Biochemist: An aspartate on one of the target's helices meets both an arginine and a leucine of this nanobody. The target is a DUF433 domain-containing protein from Acidobacteriota, possibly just one domain of it. Numbering runs sequentially along each chain, without an antibody scheme.

Target: MTSEYIEERNGGYYIAGTRISLDSVVYSFERGNSPEAIRQSFPLLKLSQIYGAIAFYLDHQTEIRQYLENEDRRIQESTVPLSEANPELWARLQRAREGLSKPRQ

Starting nanobody: QVQLQESGGGLVQAGGSLRLSCAVSGIPIYLYLMYWYRQAPGKQRELVAIINRFDKLKYADSAKGRFTISRDNTKNTVYLQMDNLKPEDTAVYYCNAATRDGNYWGQGTQVTVSS

Predicted starting complex, target first:
């Protein structure tokens, strides 16, 4: 899903034509920052790009919140070994991997 | 240029408390997943605590009930409050800030817990 303000690259959402993630604008907005305050943190963005990103987020809140939760999980897995981050999932994956045998034909 | 500076480490007797701080410059901390790690001599670095970008917290088993991670967005600082300290908590404690595009580490602060 995209708009004239939002493009998707490598599975991530970005402000179109920039390297600034949709994440940055959404998290700033959710903290109560106005578009003008957000621009102070991202002076290369135009206000129209920030308002456009917020409008996109508000129109797609459920999907973008799920995407952001998936991003947090993905970042956590790449920064922290799974054995540390989620020991129960790690154990389940180890049991499943051990149970996945090659065909014995 | 994002820089992380840990402070608040030192020598403390068992049962005591310390509060570690991680001051971040360059960009607002609420845009990052923030971590505390620690590393004792000769051991691998281990996770201590996480605060994600929605303020959800996670702790290693060794830290649960004794350590509290928090953030102060006005000071752009993440904290680790460490209570009921034990000699096995002796380590260098590191702050880490992560996004999809990379992560940044502080230099670490030494915590030494004497018996």
């Amino acid at each position: 899903m995209t708009s004239e303000y939002i493009e998707e690259r490598n599975g991530g959402y970005y402000i179109a034509g920039t390297r600034i993630s949709l994440d940055s604008v959404v998290y700033s907005f959710e903290r109560g920052n106005s578009p003008e305050a957000i621009r102070q943190s991202f002076p290369l963005l135009k206000l129209s790009q920030i308002y456009g990103a917020i409008a996109f987020y508000l129109d797609h809140q459920t999907e973008i919140r799920q995407y952001l939760e998936n991003e947090d999980r993905r970042i956590q897995e790449s920064t922290v070994p799974l054995s540390e981050a989620n020991p129960e999932l790690w154990a389940r994956l180890q049991r499943a991997r051990e149970g996945l045998s090659k065909p014995r034909q | 240029q994002v820089q992380l500076q840990e402070s608040g480490g030192g020598l403390v007797q068992a049962g005591g408390s310390l509060r570690l701080s991680c001051a971040v410059s360059g960009i607002p901390i609420y845009l990052y997943l923030m971590y505390w790690y620690r590393q004792a001599p000769g051991k691998q670095r281990e996770l201590v605590a996480i605060i994600n970008r929605f303020d959800k917290l996670k702790y290693a088993d060794s830290a649960k009930g004794r350590f509290t991670i928090s953030r102060d967005n006005t000071k752009n600082t993440v904290y680790l409050q460490m209570d009921n300290l034990k000699p096995e908590d002796t380590a260098v404690y590191y702050c880490n800030a992560a996004t999809r595009d990379g992560n940044y580490w502080g230099q670490g602060t030494q915590v030494t817990v004497s018996s």

Structural biologist: That is target Asp72. Every structure and binding outcome here comes from computation, not experiment.

Biochemist: Is N52D, in CDR2, beneficial, detrimental or neutral?

Structural biologist: Neutral, by prediction. Asn52 only grazes target Asp72. Aspartate puts a second negative charge there, at little apparent cost, and the starting design stays.

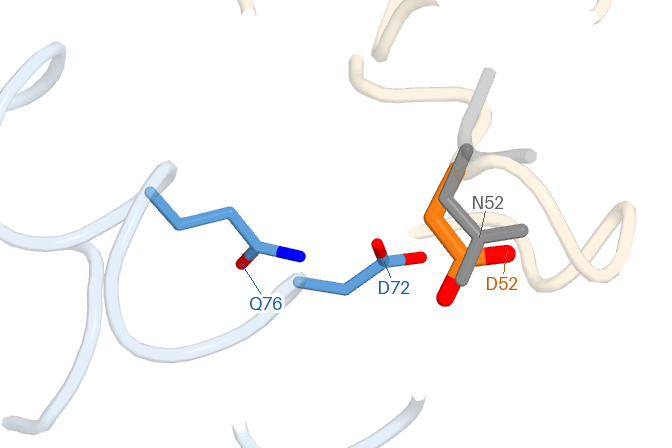
N52D near target Asp72 and Gln76, with the old side chain gray, the new one orange and target residues blue. Dashes in these pictures mark polar contacts in a single prediction; only those that persist from model to model count as bonds in the text.

Biochemist: Weaker or stronger with P28E, in CDR1?

Structural biologist: Neither, as modelled, so it is not kept. Pro28 brushes target Ser41, while glutamate finds no lasting partner. Binder Tyr30 also loses its hydrogen bond to target Asn33.

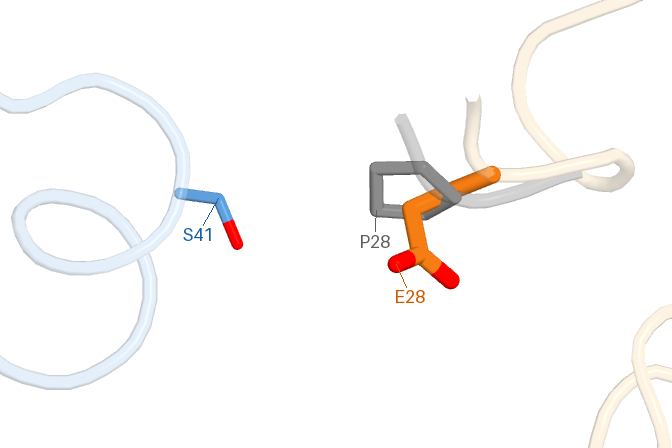
P28E beside target Ser41.

Biochemist: Does F54L, in CDR2, improve binding?

Structural biologist: Yes, predicted binding improves, making this the best design so far. Phe54 lies against target Tyr27, Leu68 and Glu69; leucine keeps Tyr27 and Glu69. Binder Asp55 loses its salt bridge to target Arg31, and binder Arg100 its hydrogen bond to target Tyr14. The smaller side chain may fit more easily, but the contacts alone don't explain the gain.

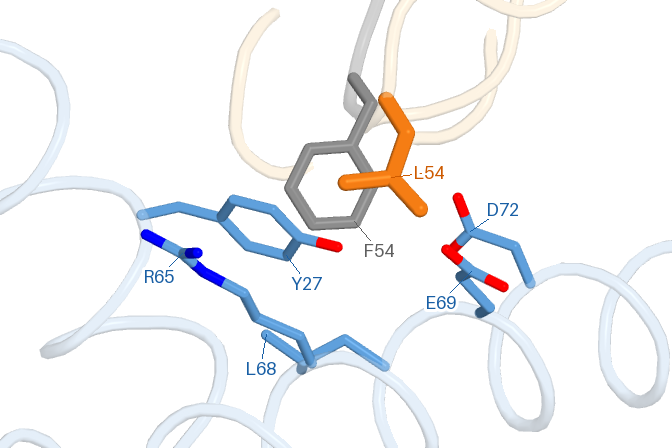
F54L among target Tyr27, Leu68, Glu69 and Asp72.

Biochemist: With Leu54 in place, is N52D a gain-of-binding variant?

Structural biologist: No, it is predicted to lose binding and is dropped. Asn52 now rests against target Asp72, so an acid there may be repelled more. The polar contacts just lost return, but binder Arg53 gives up a backbone hydrogen bond to Asp72, and Leu54 leaves target Glu69.

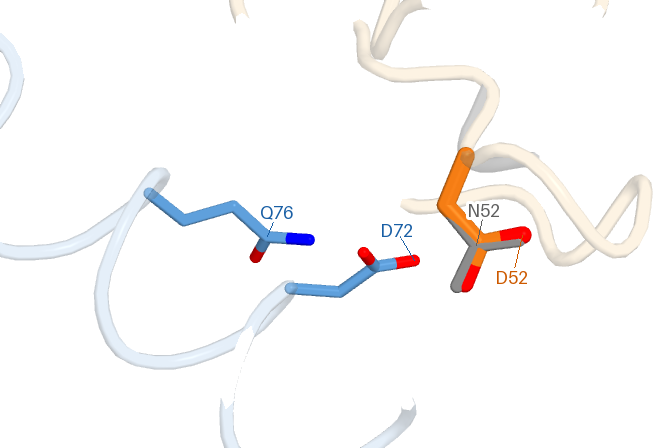
N52D near target Asp72 and Gln76, with the old binder laid onto the new pose.

Biochemist: Does P28L weaken or strengthen the grip?

Structural biologist: It weakens the modelled grip, so proline stays. Pro28 has no stable contact in this background, and leucine merely skims target Ser41. Binder Arg53 and Leu54 lose packing against target Asp72 and Glu69, respectively, for no obvious local reason.

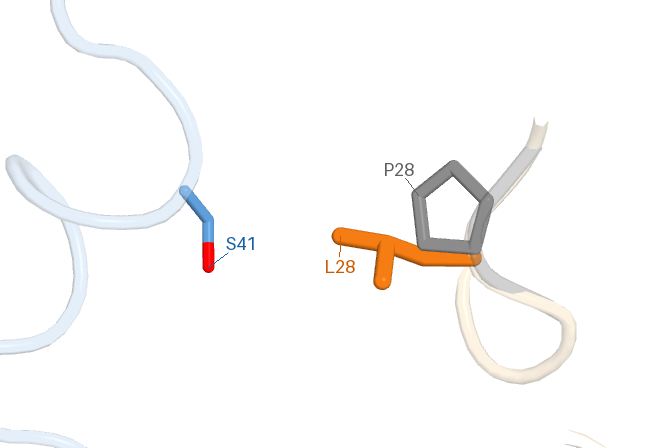
P28L beside target Ser41, with the old binder laid onto the new pose.

Biochemist: Which label fits L33Q, in CDR1?

Structural biologist: Strongly detrimental in the prediction. Leu33 nestles against target Asp72, Ile75 and Gln76. Glutamine hydrogen-bonds to the Asp72 backbone but loses the other two, and binder Arg53 loses some contacts. A new hydrogen bond apparently cannot replace nonpolar coverage of this helix.

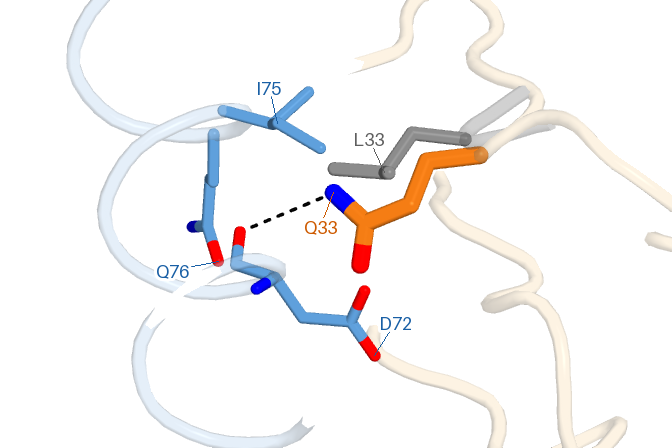
L33Q against target Asp72, Ile75 and Gln76.

Biochemist: Weaker or stronger with R100I, in CDR3?

Structural biologist: Much weaker, as computed. Arg100 forms a salt bridge with target Glu71, hydrogen-bonds to the Asn10 backbone and leans on Ile75. Isoleucine keeps only Ile75. Those polar links seem worth having, even with the target's positive Arg74 nearby.

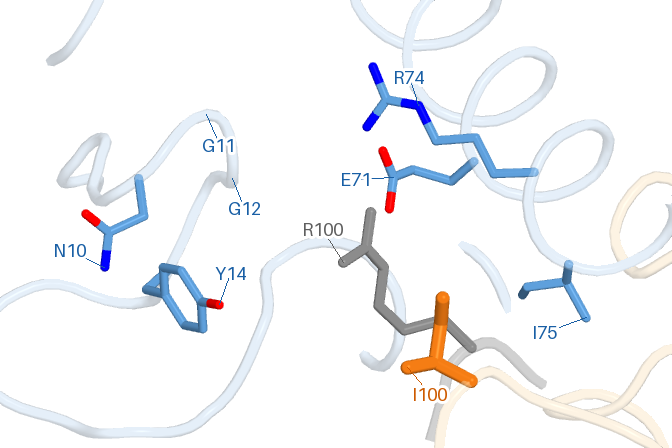
R100I with target Asn10, Glu71, Arg74 and Ile75.

Biochemist: Against the best design so far, does R53L improve binding?

Structural biologist: No, predicted binding declines sharply. From CDR2, Arg53 bridges target Asp23 and Asp72 and lies against Tyr27. With leucine, the binder cannot be placed reliably, which suggests that a long, positive side chain between these acids anchors it.

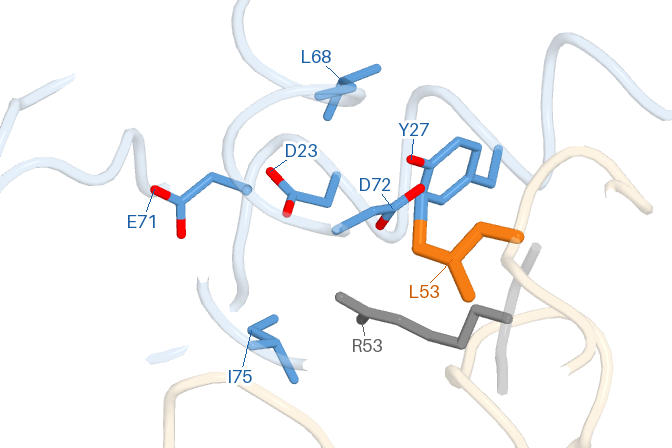
R53L with target Asp23, Tyr27 and Asp72.

Biochemist: Should Y35L, in CDR1, count as a gain of binding?

Structural biologist: No, it loses binding in the model. Tyr35 covers target Thr79 and Val80, whereas leucine meets Gln76 instead. The binder repositions, gaining a salt bridge from its Arg45 to target Glu84 but loosening Arg53's contacts. The ring's reach probably helps set the orientation.

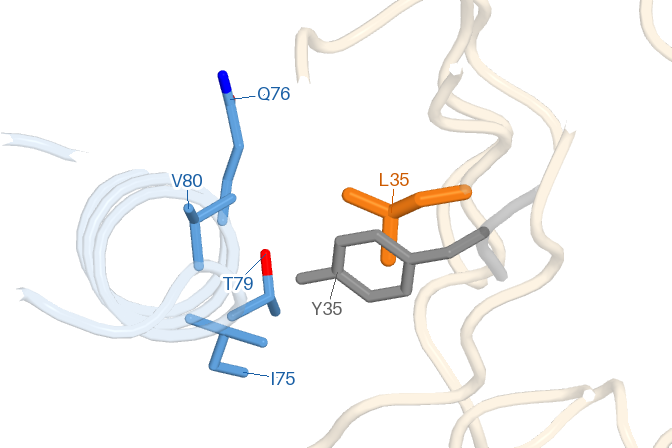
Y35L near target Gln76, Thr79 and Val80.

Biochemist: What does T99R, in CDR3, do to the grip?

Structural biologist: It is predicted to weaken it. Thr99 lightly touches target Ile75. Arginine reaches target Ser24 for a hydrogen bond, but binder Asn52 and Arg53 lose packing against target Asp72, apparently a poor exchange.

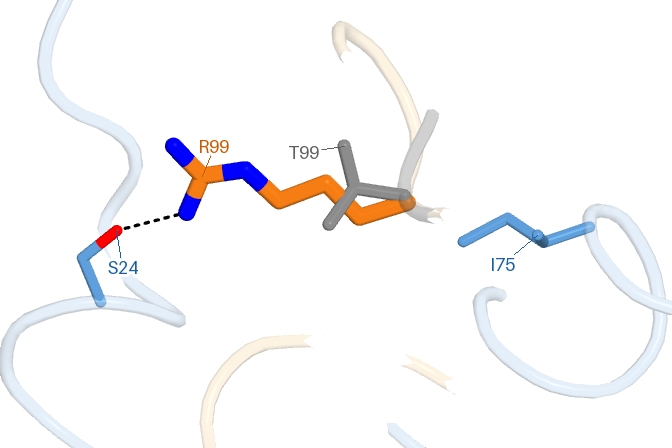
T99R with target Ser24 and Ile75.

Biochemist: Beneficial, detrimental or neutral for N52D+A98R?

Structural biologist: Beneficial by prediction, and the pair becomes the best design so far. Asp52 stays against target Asp72 despite their matching charges. In CDR3, Ala98 hardly reaches target Ile75 and Thr79, while arginine lies along both, though binder Arg100 leaves Ile75. Since N52D alone fares worse on this background, I infer that Arg98 supplies the gain, alone or in concert with Asp52.

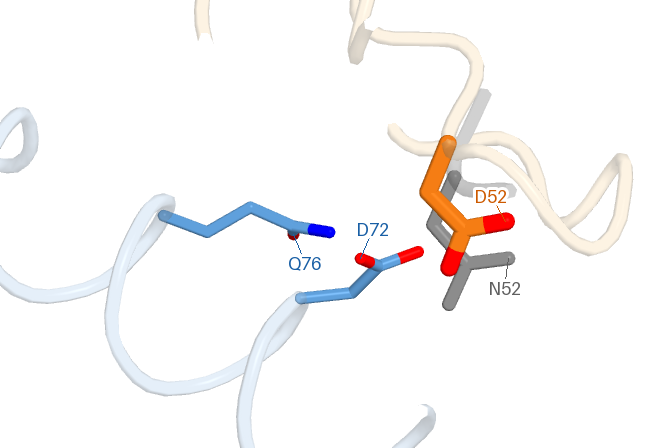
N52D near target Asp72 and Gln76.

Biochemist: Weaker or stronger with R100Y?

Structural biologist: Weaker, as modelled. Tyrosine hydrogen-bonds to target Glu71 and touches Ile75, but lacks arginine's salt bridge and its bonds to the backbone of target Asn10 and Gly11. The binder moves, and its Asp101 loses a hydrogen bond to target Tyr14. As with isoleucine, packing seems a poor replacement for charge and reach.

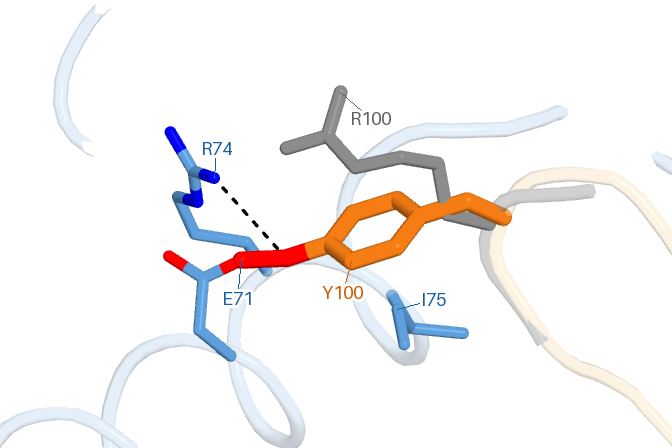
R100Y with target Glu71, Arg74 and Ile75, the old binder laid onto the new pose.

Biochemist: Does D52Y improve on the best design so far?

Structural biologist: No, computed binding falls steeply. Tyrosine removes the charge conflict with target Asp72 and hydrogen-bonds to Gln76. Yet binder Arg53 loses packing against target Asp23, and Leu54 against Glu69. The ring may crowd its CDR2 neighbours.

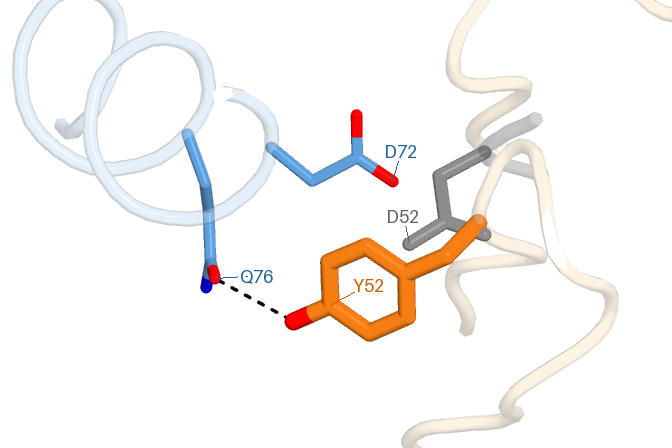
D52Y with target Asp72 and Gln76.

Biochemist: Is Y30L+I50D a gain-of-binding variant?

Structural biologist: No, the predicted loss is large. Tyr30, in CDR1, sits against target Ser28 and Arg31, and Ile50, in CDR2, against Gln76. With both replaced, no trustworthy arrangement emerges. Losing the ring or putting a charge at a nonpolar contact could each be responsible.

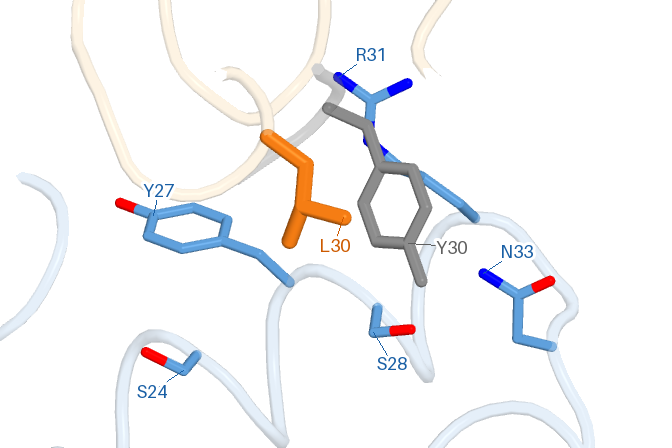
Y30L near target Tyr27, Ser28, Arg31 and Asn33.

Biochemist: Does G102S, in CDR3, weaken or strengthen the grip?

Structural biologist: It strengthens the predicted grip and is carried forward. Neither glycine nor serine holds a contact with the target, but binder Arg100 returns to target Ile75. Serine allows fewer backbone conformations, so it may steady the loop.

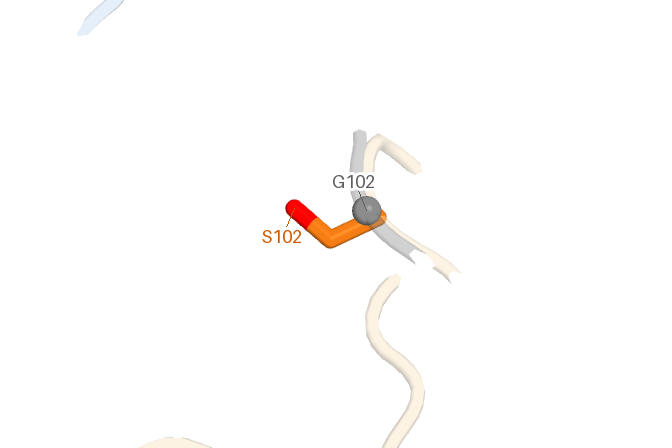
G102S, with no target residue close enough to draw.

Biochemist: How would you label T99S?

Structural biologist: Strongly detrimental, by computation. Serine grazes target Ile75 just as threonine does, but binder Arg100 slips off it. With arginine also faring worse here, threonine's compact, branched shape may support the loop, though the contacts hardly explain so large a drop.

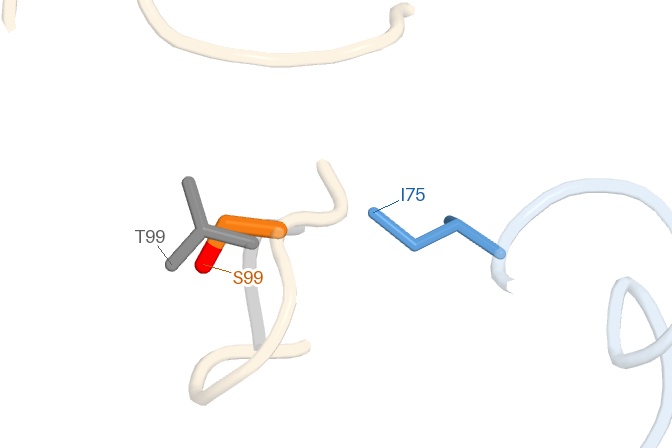
T99S beside target Ile75.

Biochemist: Weaker or stronger with L57I, in CDR2?

Structural biologist: Neither, in the prediction, so leucine stays. The two similar side chains both lack a persistent contact with the target.

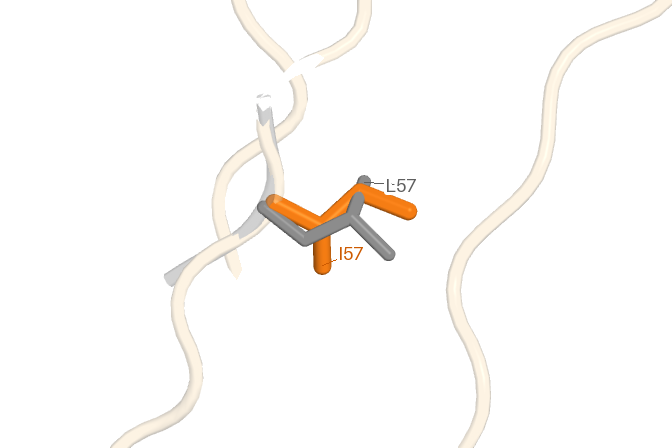
L57I, with no target residue close enough to draw.

Biochemist: Does binding improve with D52I?

Structural biologist: No, predicted binding drops a long way. Isoleucine touches target Gln76 as well as Asp72, and binder Lys58 also engages Gln76. But binder Leu54 and Lys56 both let go of target Glu69, breaking a salt bridge. As with tyrosine, a bulkier, less polar residue seems to disturb CDR2.

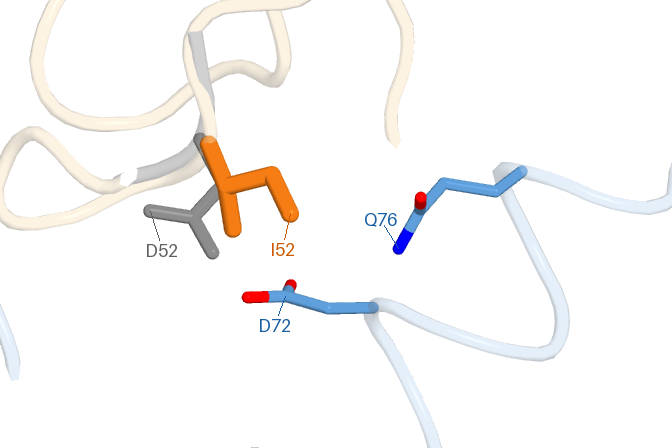
D52I with target Asp72 and Gln76, the old binder laid onto the new pose.

Biochemist: Should Y30L+L54Y be considered a gain of binding?

Structural biologist: No, it loses heavily in the model and is not kept. Tyr30 contacts target Tyr27, Ser28 and Arg31 and hydrogen-bonds to Asn33; leucine only skims Ser28 and Arg31. Tyr54 meets target Tyr27 instead of Glu69, and the binder resettles with fewer contacts to target Asp72. Both designs containing Y30L fare poorly, but neither isolates it.

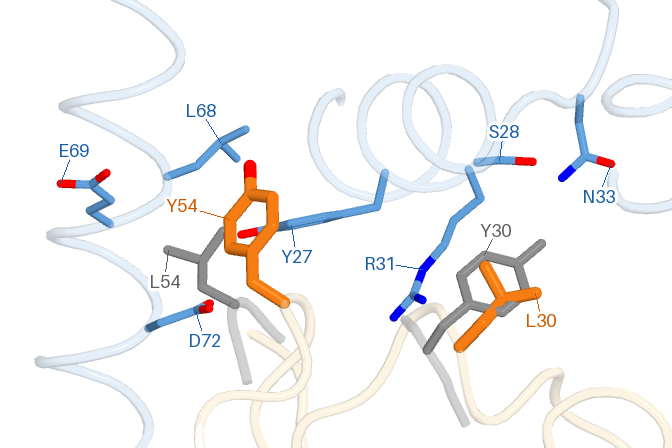
Y30L+L54Y with target Tyr27, Ser28, Arg31, Asn33 and Glu69.

Biochemist: Which design is best overall?

Structural biologist: The one carrying N52D+F54L+A98R+G102S. Its predicted binding is far better than the starting design's, and its interface is modelled with confidence.

Final nanobody: QVQLQESGGGLVQAGGSLRLSCAVSGIPIYLYLMYWYRQAPGKQRELVAIIDRLDKLKYADSAKGRFTISRDNTKNTVYLQMDNLKPEDTAVYYCNARTRDSNYWGQGTQVTVSS

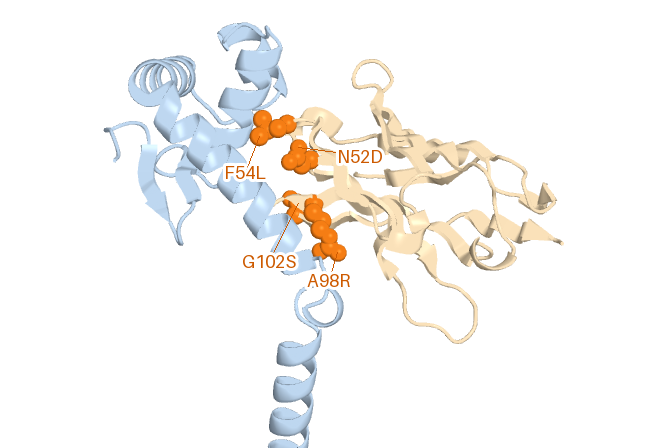
The whole final complex, with the target pale blue, the binder pale orange and side chains that differ from the start as orange spheres.

Biochemist: What does this target want from a binder?

Structural biologist: The predictions favor arginines facing its acids: binder Arg53 between target Asp23 and Asp72, and binder Arg100 at target Glu71 and the Asn10 backbone. They favor nonpolar Leu33 over target Ile75 and Gln76, aromatic Tyr35 at target Thr79, and probably the long Arg98 beside it. Binder Tyr30 and Ile50 look worth keeping, although neither is changed alone.

Around those contacts, the models prefer leucine to phenylalanine at binder position 54, a small polar residue at 52, threonine at 99 and serine at 102. Aspartate at 52 accompanies a predicted gain only alongside Arg98. They disfavor stripping the charge from binder positions 53 or 100, making 33 polar, adding bulk at 52, and winning a new hydrogen bond at the expense of established contacts with the target's Asp72 helix.